The binder, a nanobody, covered a largely helical face of the TrpR-like protein YerC/YecD from Bacillota. This surface combined a helix bearing tyrosine and cysteine, the loop after it, a nearby acidic patch and the end of the chain. All structures and outcomes here came from a prediction model rather than measurement, and real binding may differ.

Target sequence: MKKELHHSGSEAFYETVLKLKDADECRHFFEDICSAHELRTIEQRFQLLYLLTCGNSYSEIEAETGASSATISRASRQLNNSHCGIAGIIARSAK

Starting nanobody: QVQLQESGGGLVQPGGSLRLSCAASGTTRPLAQLGWYRQAPGKERELVASIILNGVANYAESVEGRFTISRDNVKNTLYLQMNSLKPEDTAMYYCRDEFYGSWGQGTQVTVSS

Modelled complex:
Amino acid sequence: MKKELHHSGSEAFYETVLKLKDADECRHFFEDICSAHELRTIEQRFQLLYLLTCGNSYSEIEAETGASSATISRASRQLNNSHCGIAGIIARSAK
Amino acid sequence: QVQLQESGGGLVQPGGSLRLSCAASGTTRPLAQLGWYRQAPGKERELVASIILNGVANYAESVEGRFTISRDNVKNTLYLQMNSLKPEDTAMYYCRDEFYGSWGQGTQVTVSS
């Protein structure tokens, strides 16, 4: 039998995230559990995926974010993975 | 940084048309996703339509078929063509940059006989 889940606390973490009521509460939650550096990294990765989903070019994304073309290319590959659902989630939040 | 300014509102009779504009300044690059929202007195602000950089648009059911969102990426300007206007379309209309959450000041649309 495998020991505990590979990511101990993963179920509680995701269930707790689903309890967050608005963006302000969500920001404070992630500020409480992340270092400032960790949070900036997650936010930048999200921004890359967001801009790619909206059809921005690599040069536009480089100018906006400061990310390298290699970093943007990796985000693009992730976005095109058949199991990646983030484009659908981003489309929902467009409302 | 990015500043949004709506225009084109006014008083119009039921069945009439208006075209709203939203000029974006403070950037030379096209914005990734833009939206129109409206707020009638005593009601919550609601999404009317949104459009991403590649031109894919999404509409609230209440306006589909009557309103058309579009954008000019060279001018960095968002438009809302409103046809077949009804009294229930009366509201303050706002332009929004959907990624950064920035709002314009709003433009009033009043549909009455």
């Amino acid at each position: 039998m495998k020991k505990e889940l590979h990511h101990s606390g993963s179920e509680a973490f995701y269930e707790t995230v689903l309890k967050l009521k608005d963006a302000d509460e969500c920001r404070h939650f992630f500020e409480d559990i992340c270092s400032a550096h960790e949070l900036r990294t997650i936010e930048q990765r999200f921004q890359l995926l967001y801009l790619l989903t909206c059809g921005n070019s690599y040069s536009e994304i480089e100018a906006e974010t400061g990310a390298s073309s290699a970093t943007i290319s990796r985000a693009s590959r992730q976005l095109n993975n058949s199991h990646c659902g983030i484009a659908g989630i981003i489309a929902r939040s467009a409302k | 940084q990015v500043q949004l300014q709506e225009s084109g509102g006014g008083l119009v009779q039921p069945g009439g048309s208006l075209r709203l504009s939203c000029a974006a300044s403070g950037t030379t690059r096209p914005l990734a996703q833009l939206g129109w929202y409206r707020q009638a007195p005593g009601k919550e602000r609601e999404l009317v339509a949104s459009i991403i950089l590649n031109g894919v648009a999404n509409y609230a059911e209440s306006v589909e078929g009557r309103f058309t969102i579009s954008r000019d990426n060279v001018k960095n300007t968002l438009y809302l063509q409103m046809n077949s206007l009804k009294p229930e379309d009366t509201a303050m209309y706002y332009c929004r940059d959907e990624f950064y959450g920035s709002w314009g000041q709003g433009t009033q649309v009043t549909v009455s006989s």

Numbering runs sequentially along each chain, not by an antibody scheme, and every edit is to the binder. Initially, CDR1 met the target's Y50, C54, A63 and E64, CDR2 lay against its C54 and N56, and CDR3 reached its F46, Q47, Y50 and E64.

## Candidate 1: P30T and F99N

The binder's P30, in CDR1, only grazed the target's N56 and E60, while F99, in CDR3, rested on the target's F46, Q47 and Y50. The pair of edits was predicted to bind worse than the starting design. No reliable pose emerged. Losing the aromatic ring was a plausible cause, but losing proline's rigidity could also have mattered.

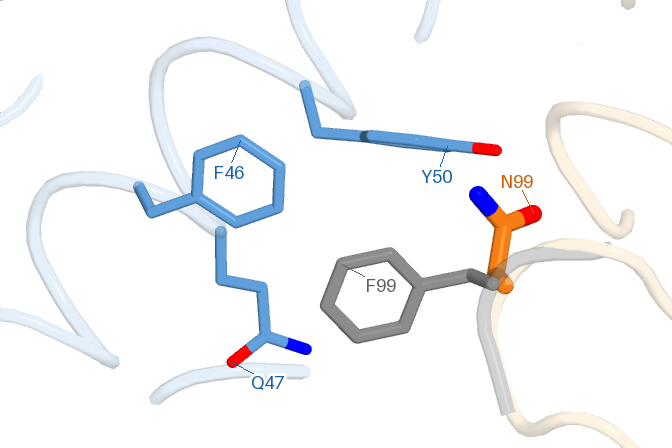
F99N is overlaid on the starting pose, with the old side chain in gray, the new one in orange and the target's F46, Q47 and Y50 in blue. Only one of the repeated predictions is pictured each time, with dashes for its possible hydrogen bonds; the discussion ignores those that don't recur across predictions.

## Candidate 2: Y100K

Y100, in the binder's CDR3, hydrogen-bonded to the target's Q47 and E64. With lysine there, the modelled interface improved, and this design became the current lead. K100 formed a salt bridge with the target's E64, and neighbouring F99 traded the target's F46 for L51 and E64. A positive charge probably suited this acidic spot better than a neutral hydroxyl.

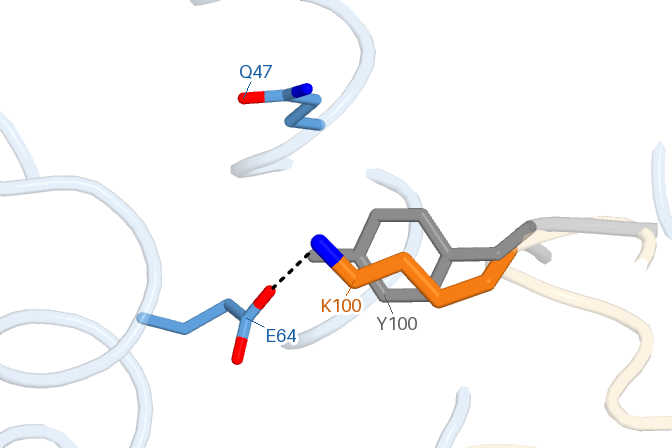
Y100K is shown with the target's Q47 and E64.

## Candidate 3: F99P

The binder's F99 now sat against the target's Q47, Y50, L51 and E64. Proline was expected to make a much weaker binder, and its placement was uncertain. It offers little surface and restricts the backbone, either of which could have hurt.

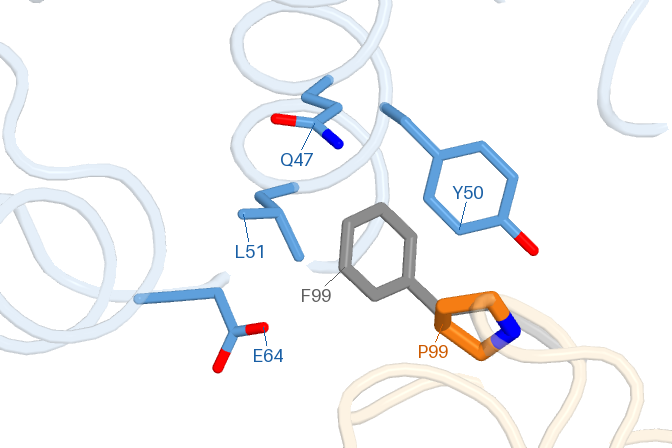
F99P is overlaid on the lead's pose beside the target's Q47, Y50, L51 and E64.

## Candidate 4: L53F

In CDR2, the binder's L53 made a backbone-to-backbone hydrogen bond with the target's C54 and leaned on its N56. Phenylalanine underperformed badly in silico, leaving no trustworthy pose. The larger ring may have crowded the target's loop and kept the backbones apart.

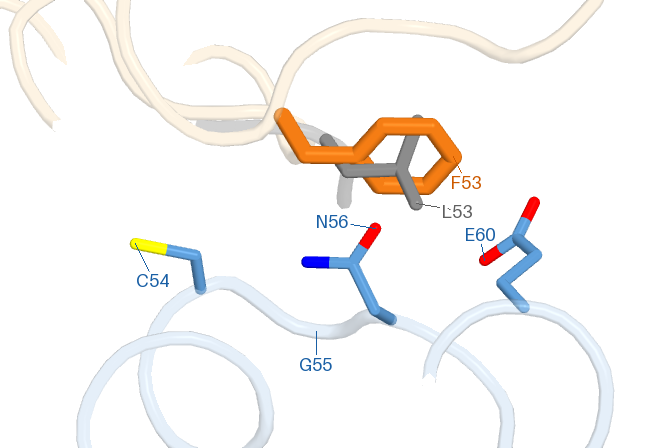
L53F appears with the target's C54, G55, N56 and E60.

## Candidate 5: Q33L

The binder's Q33, in CDR1, hydrogen-bonded to the target's Y50. Leucine was predicted to destabilize the complex severely, and the model could not dock it with confidence. Its side chain cannot hydrogen-bond, suggesting that the tyrosine needed a polar partner.

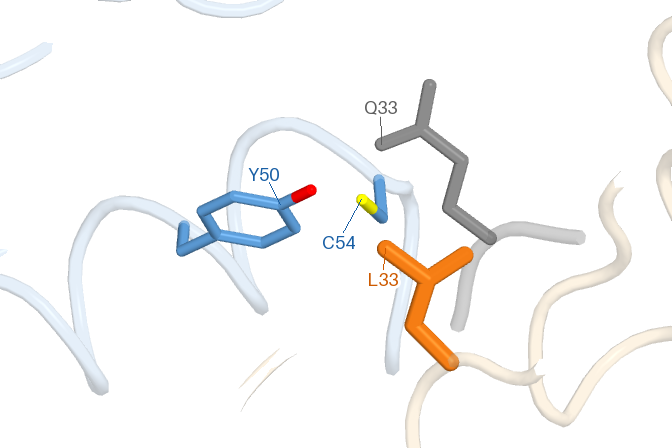
Q33L is drawn with the target's Y50 and C54.

## Candidate 6: A32L and Q33L

In CDR1, A32 nestled against the target's C54, and Q33 bonded to the target's Y50. The modelled interface deteriorated sharply with both changed to leucine, and no dependable pose remained. Since Q33L alone had done similar damage, this revealed little about position 32.

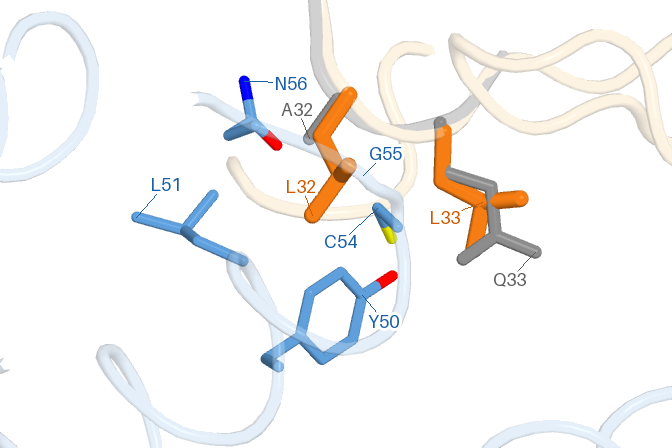
A32L and Q33L are overlaid on the lead's pose near the target's Y50, L51, C54, G55 and N56.

## Candidate 7: F99M

Methionine replaced the binder's ring that lay on the target's Q47, Y50, L51 and E64. This candidate was predicted to bind far worse and lacked a convincing pose. A flexible hydrophobic chain apparently could not stand in for a flat, rigid face.

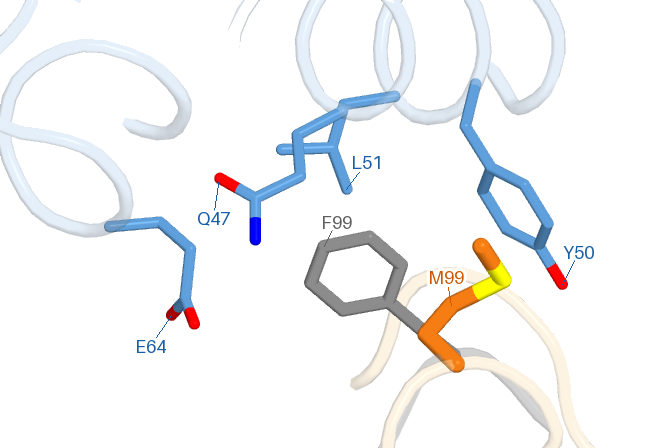
F99M is overlaid on the lead's pose with the target's Q47, Y50, L51 and E64.

## Candidate 8: I52W

The binder's I52, in CDR2, touched the target's C54. With tryptophan, the design heavily underperformed the current lead in silico. The model settled on no reliable arrangement, perhaps because the double ring was too large for the space.

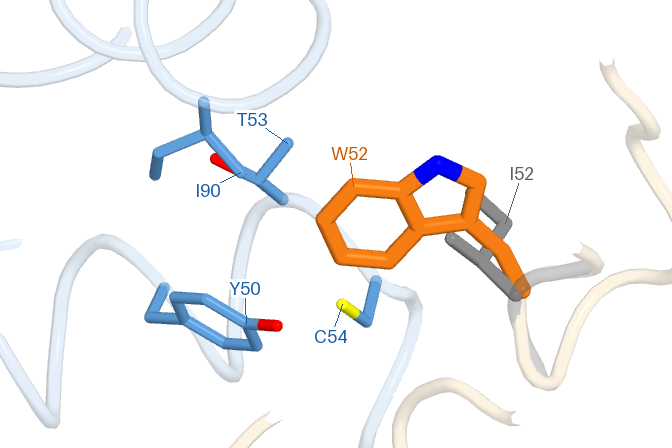
I52W is overlaid on the lead's pose beside the target's Y50, T53, C54 and I90.

## Candidate 9: E98D

E98, in the binder's CDR3, only brushed the target's Y50. Shortening it to aspartate gave a design expected to be a much weaker binder, with no credible pose. So light a contact does not explain this; the residue may have supported the binder's own loop.

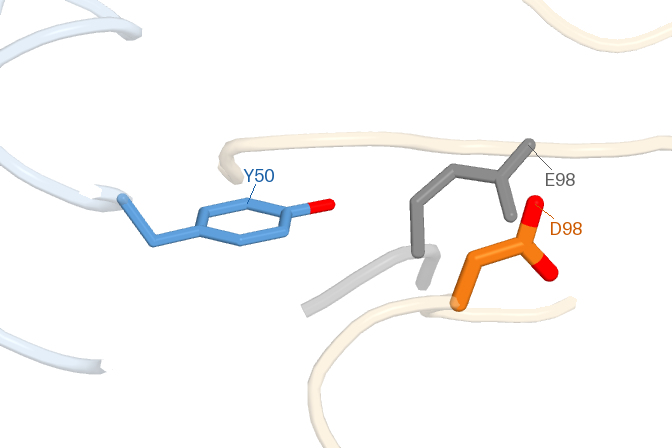
E98D is shown beside the target's Y50.

## Candidate 10: A32S and I52V

The binder's A32 and I52 both lay against the target's C54. Together, the edits were predicted to destabilize the complex greatly, and the pose became uncertain. Serine added polarity and valine removed a carbon, so either might have loosened the nonpolar cover over the cysteine.

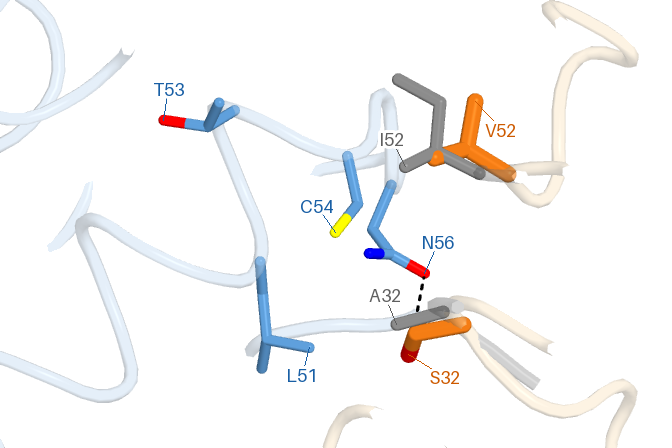
A32S and I52V appear with the target's L51, T53, C54 and N56.

## Candidate 11: L53A and K100Y

The binder's L53 engaged the target's C54 backbone and N56, while K100 paired with the target's E64. Predicted binding was essentially unchanged, and the current lead stayed.

A53 kept the backbone bond, and Y100 recovered its hydrogen bonds to the target's Q47 and E64, with F99 returning to its original contacts. The binder's P30 gained a backbone hydrogen bond to the target's N56, and A32 reached the target's Y50. Since tyrosine had trailed lysine earlier, alanine may have compensated by letting CDR1 settle closer.

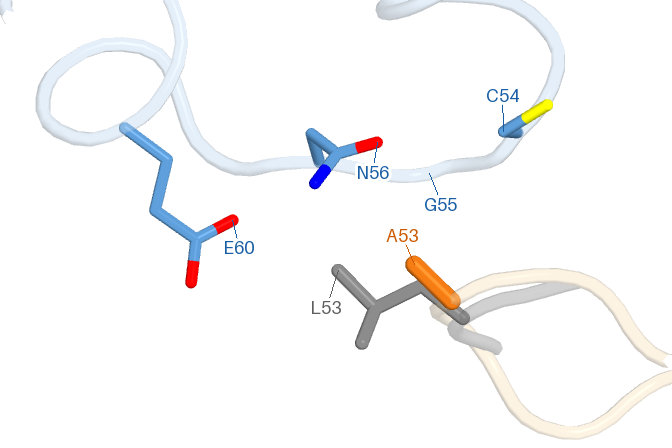
L53A is drawn with the target's C54, G55, N56 and E60.

## Candidate 12: A32H

Histidine replaced the binder's small A32, which abutted the target's C54. The modelled interface deteriorated drastically, with no reliable placement. There was probably too little room for a ring.

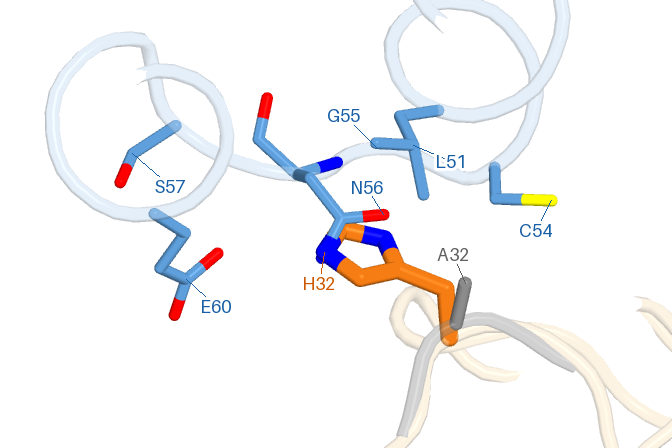
A32H is overlaid on the lead's pose among the target's L51, C54, G55, N56, S57 and E60.

## Candidate 13: I52F and F99W

Both edits enlarged binder side chains: I52 had touched the target's C54, and F99 its Q47, Y50, L51 and E64. The combination was predicted to bind much worse and gave no convincing pose. Overcrowding was plausible, but neither edit could be singled out.

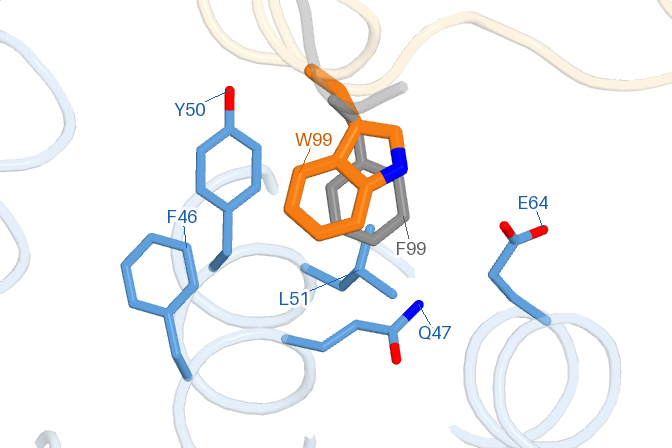
F99W is shown with the target's F46, Q47, Y50, L51 and E64.

## Candidate 14: F99Y

This edit added a hydroxyl to the binder's ring facing the target's Q47, Y50, L51 and E64. It performed about level with the current lead in silico and was not kept. Y99 still covered the target's Y50, L51 and E64 and hydrogen-bonded to Q47 and E64, while the binder's R29 lost touch with the target's A63. The shared ring seemed to matter more than the extra bonds.

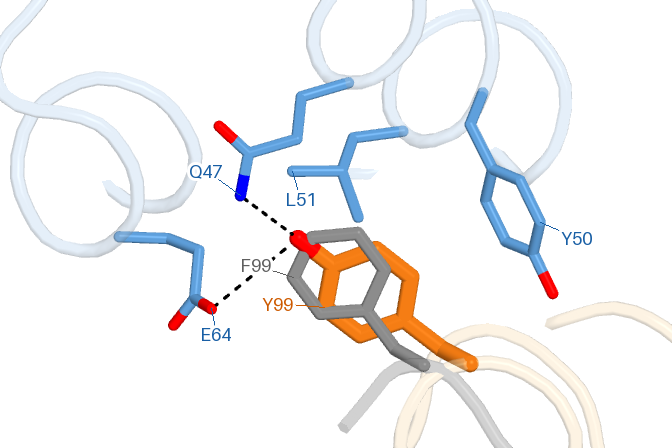
F99Y appears with the target's Q47, Y50, L51 and E64.

## Candidate 15: F99L

Leucine took the place of the binder's F99, which spanned the target's Q47, Y50, L51 and E64. A far weaker binder was expected, and its position was unresolved. As with methionine, hydrophobicity without an aromatic face appeared insufficient.

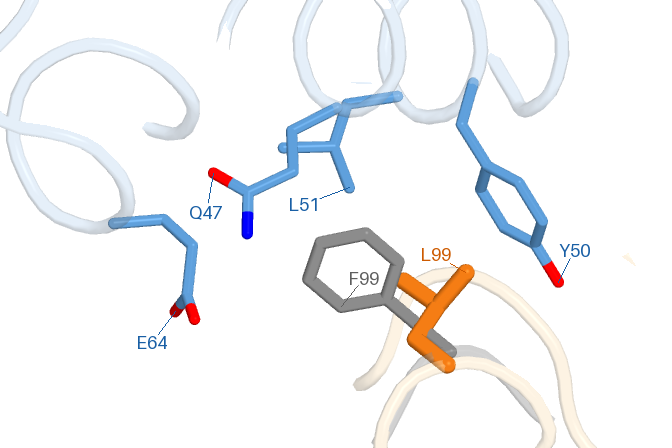
F99L is overlaid on the lead's pose beside the target's Q47, Y50, L51 and E64.

## Candidate 16: Q33H

Histidine replaced the binder's Q33, the hydrogen-bond partner of the target's Y50. It was predicted to bind far better, and this design, retaining K100, became the current lead. H33 preserved the bond and also packed against the target's Y50 and I90, while the binder's framework residue Y37 reached the target's A94. Unlike leucine, histidine offered both polar atoms and a flat surface, which likely explained the gain.

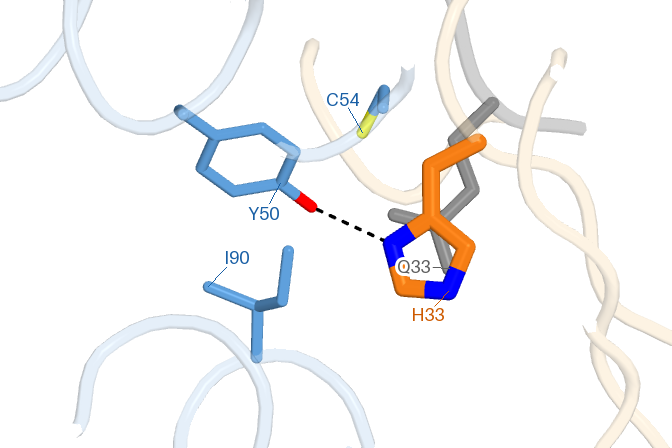
Q33H is drawn with the target's Y50, C54 and I90.

## Candidate 17: A32H

The binder's A32, which rested on the target's C54, was again changed to histidine, now beside H33. The edit was predicted to destabilize the complex strongly. H32 did pack on the target's L51 and C54 and hydrogen-bond to its N56 and E64. However, the binder's R29, P30 and Y37 lost contact with the target's A63, E60 and A94, respectively. The ring may have wedged the surrounding interface apart.

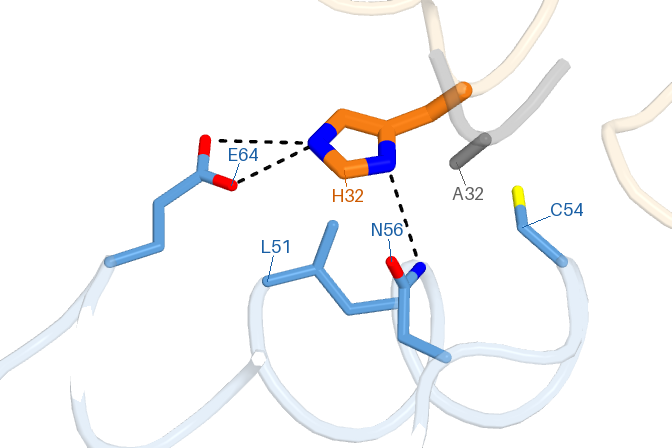
A32H is shown with the target's L51, C54, N56 and E64.

## Candidate 18: P30R and I52F

In the current lead, the binder's P30 lay against the target's E60, and I52 against the target's C54. The double edit outperformed that design in silico and was kept. R30 formed a salt bridge with the target's E60, and F52 spread across its T53, C54 and I90. The binder's R29 and N54 gained hydrogen bonds to the target's backbone at A63 and T53, respectively, and H33 reached the target's C54. Charge pairing and fuller packing may both have helped, but neither edit was tested alone.

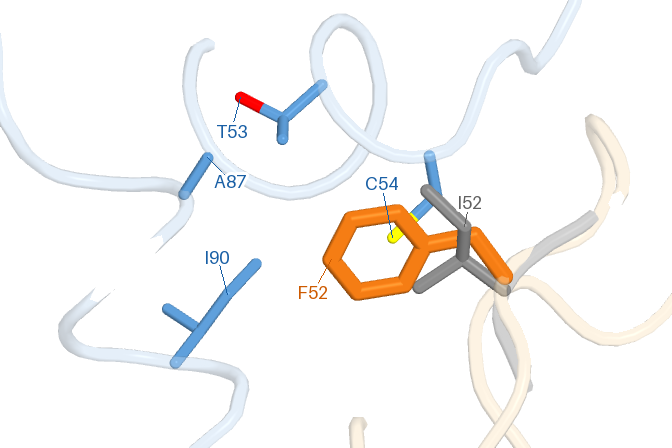
I52F appears with the target's T53, C54, A87 and I90.

## What the target favored

Candidate 18, carrying P30R, Q33H, I52F and Y100K, was the best overall. It had a confidently modelled interface and was expected to be a much stronger binder than the starting design.

Final nanobody: QVQLQESGGGLVQPGGSLRLSCAASGTTRRLAHLGWYRQAPGKERELVASIFLNGVANYAESVEGRFTISRDNVKNTLYLQMNSLKPEDTAMYYCRDEFKGSWGQGTQVTVSS

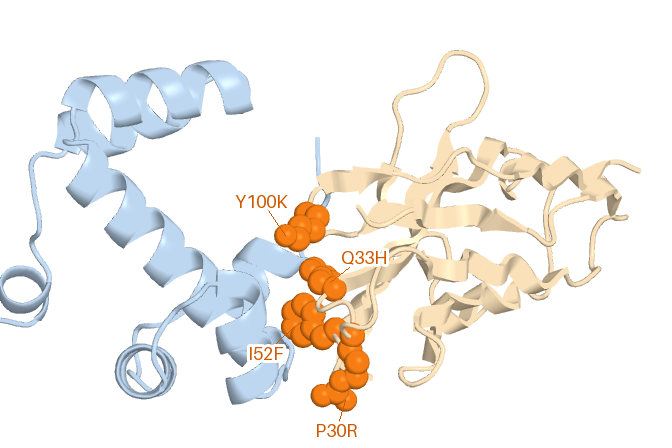
The final complex shows the target in pale blue and the binder in pale orange, with side chains that differ from the start as orange spheres.

The predictions favored positive charge facing the target's acidic patch: the binder's R29 and K100 at E64, and R30 at E60. Around the target's Y50, they favored histidine at binder position 33, for hydrogen bonding plus packing, and phenylalanine or tyrosine at 99. Around the target's C54, they favored alanine at binder position 32 and close backbone pairing from 53 and 54, with either leucine or alanine at 53. Phenylalanine at 52 fitted in the company of R30 and H33.

They disfavored non-aromatic residues at binder position 99, leucine at 33, bulk at 32, phenylalanine at 53, tryptophan at 52 and shortening of E98. New contacts were no guarantee of a predicted gain when existing ones were lost.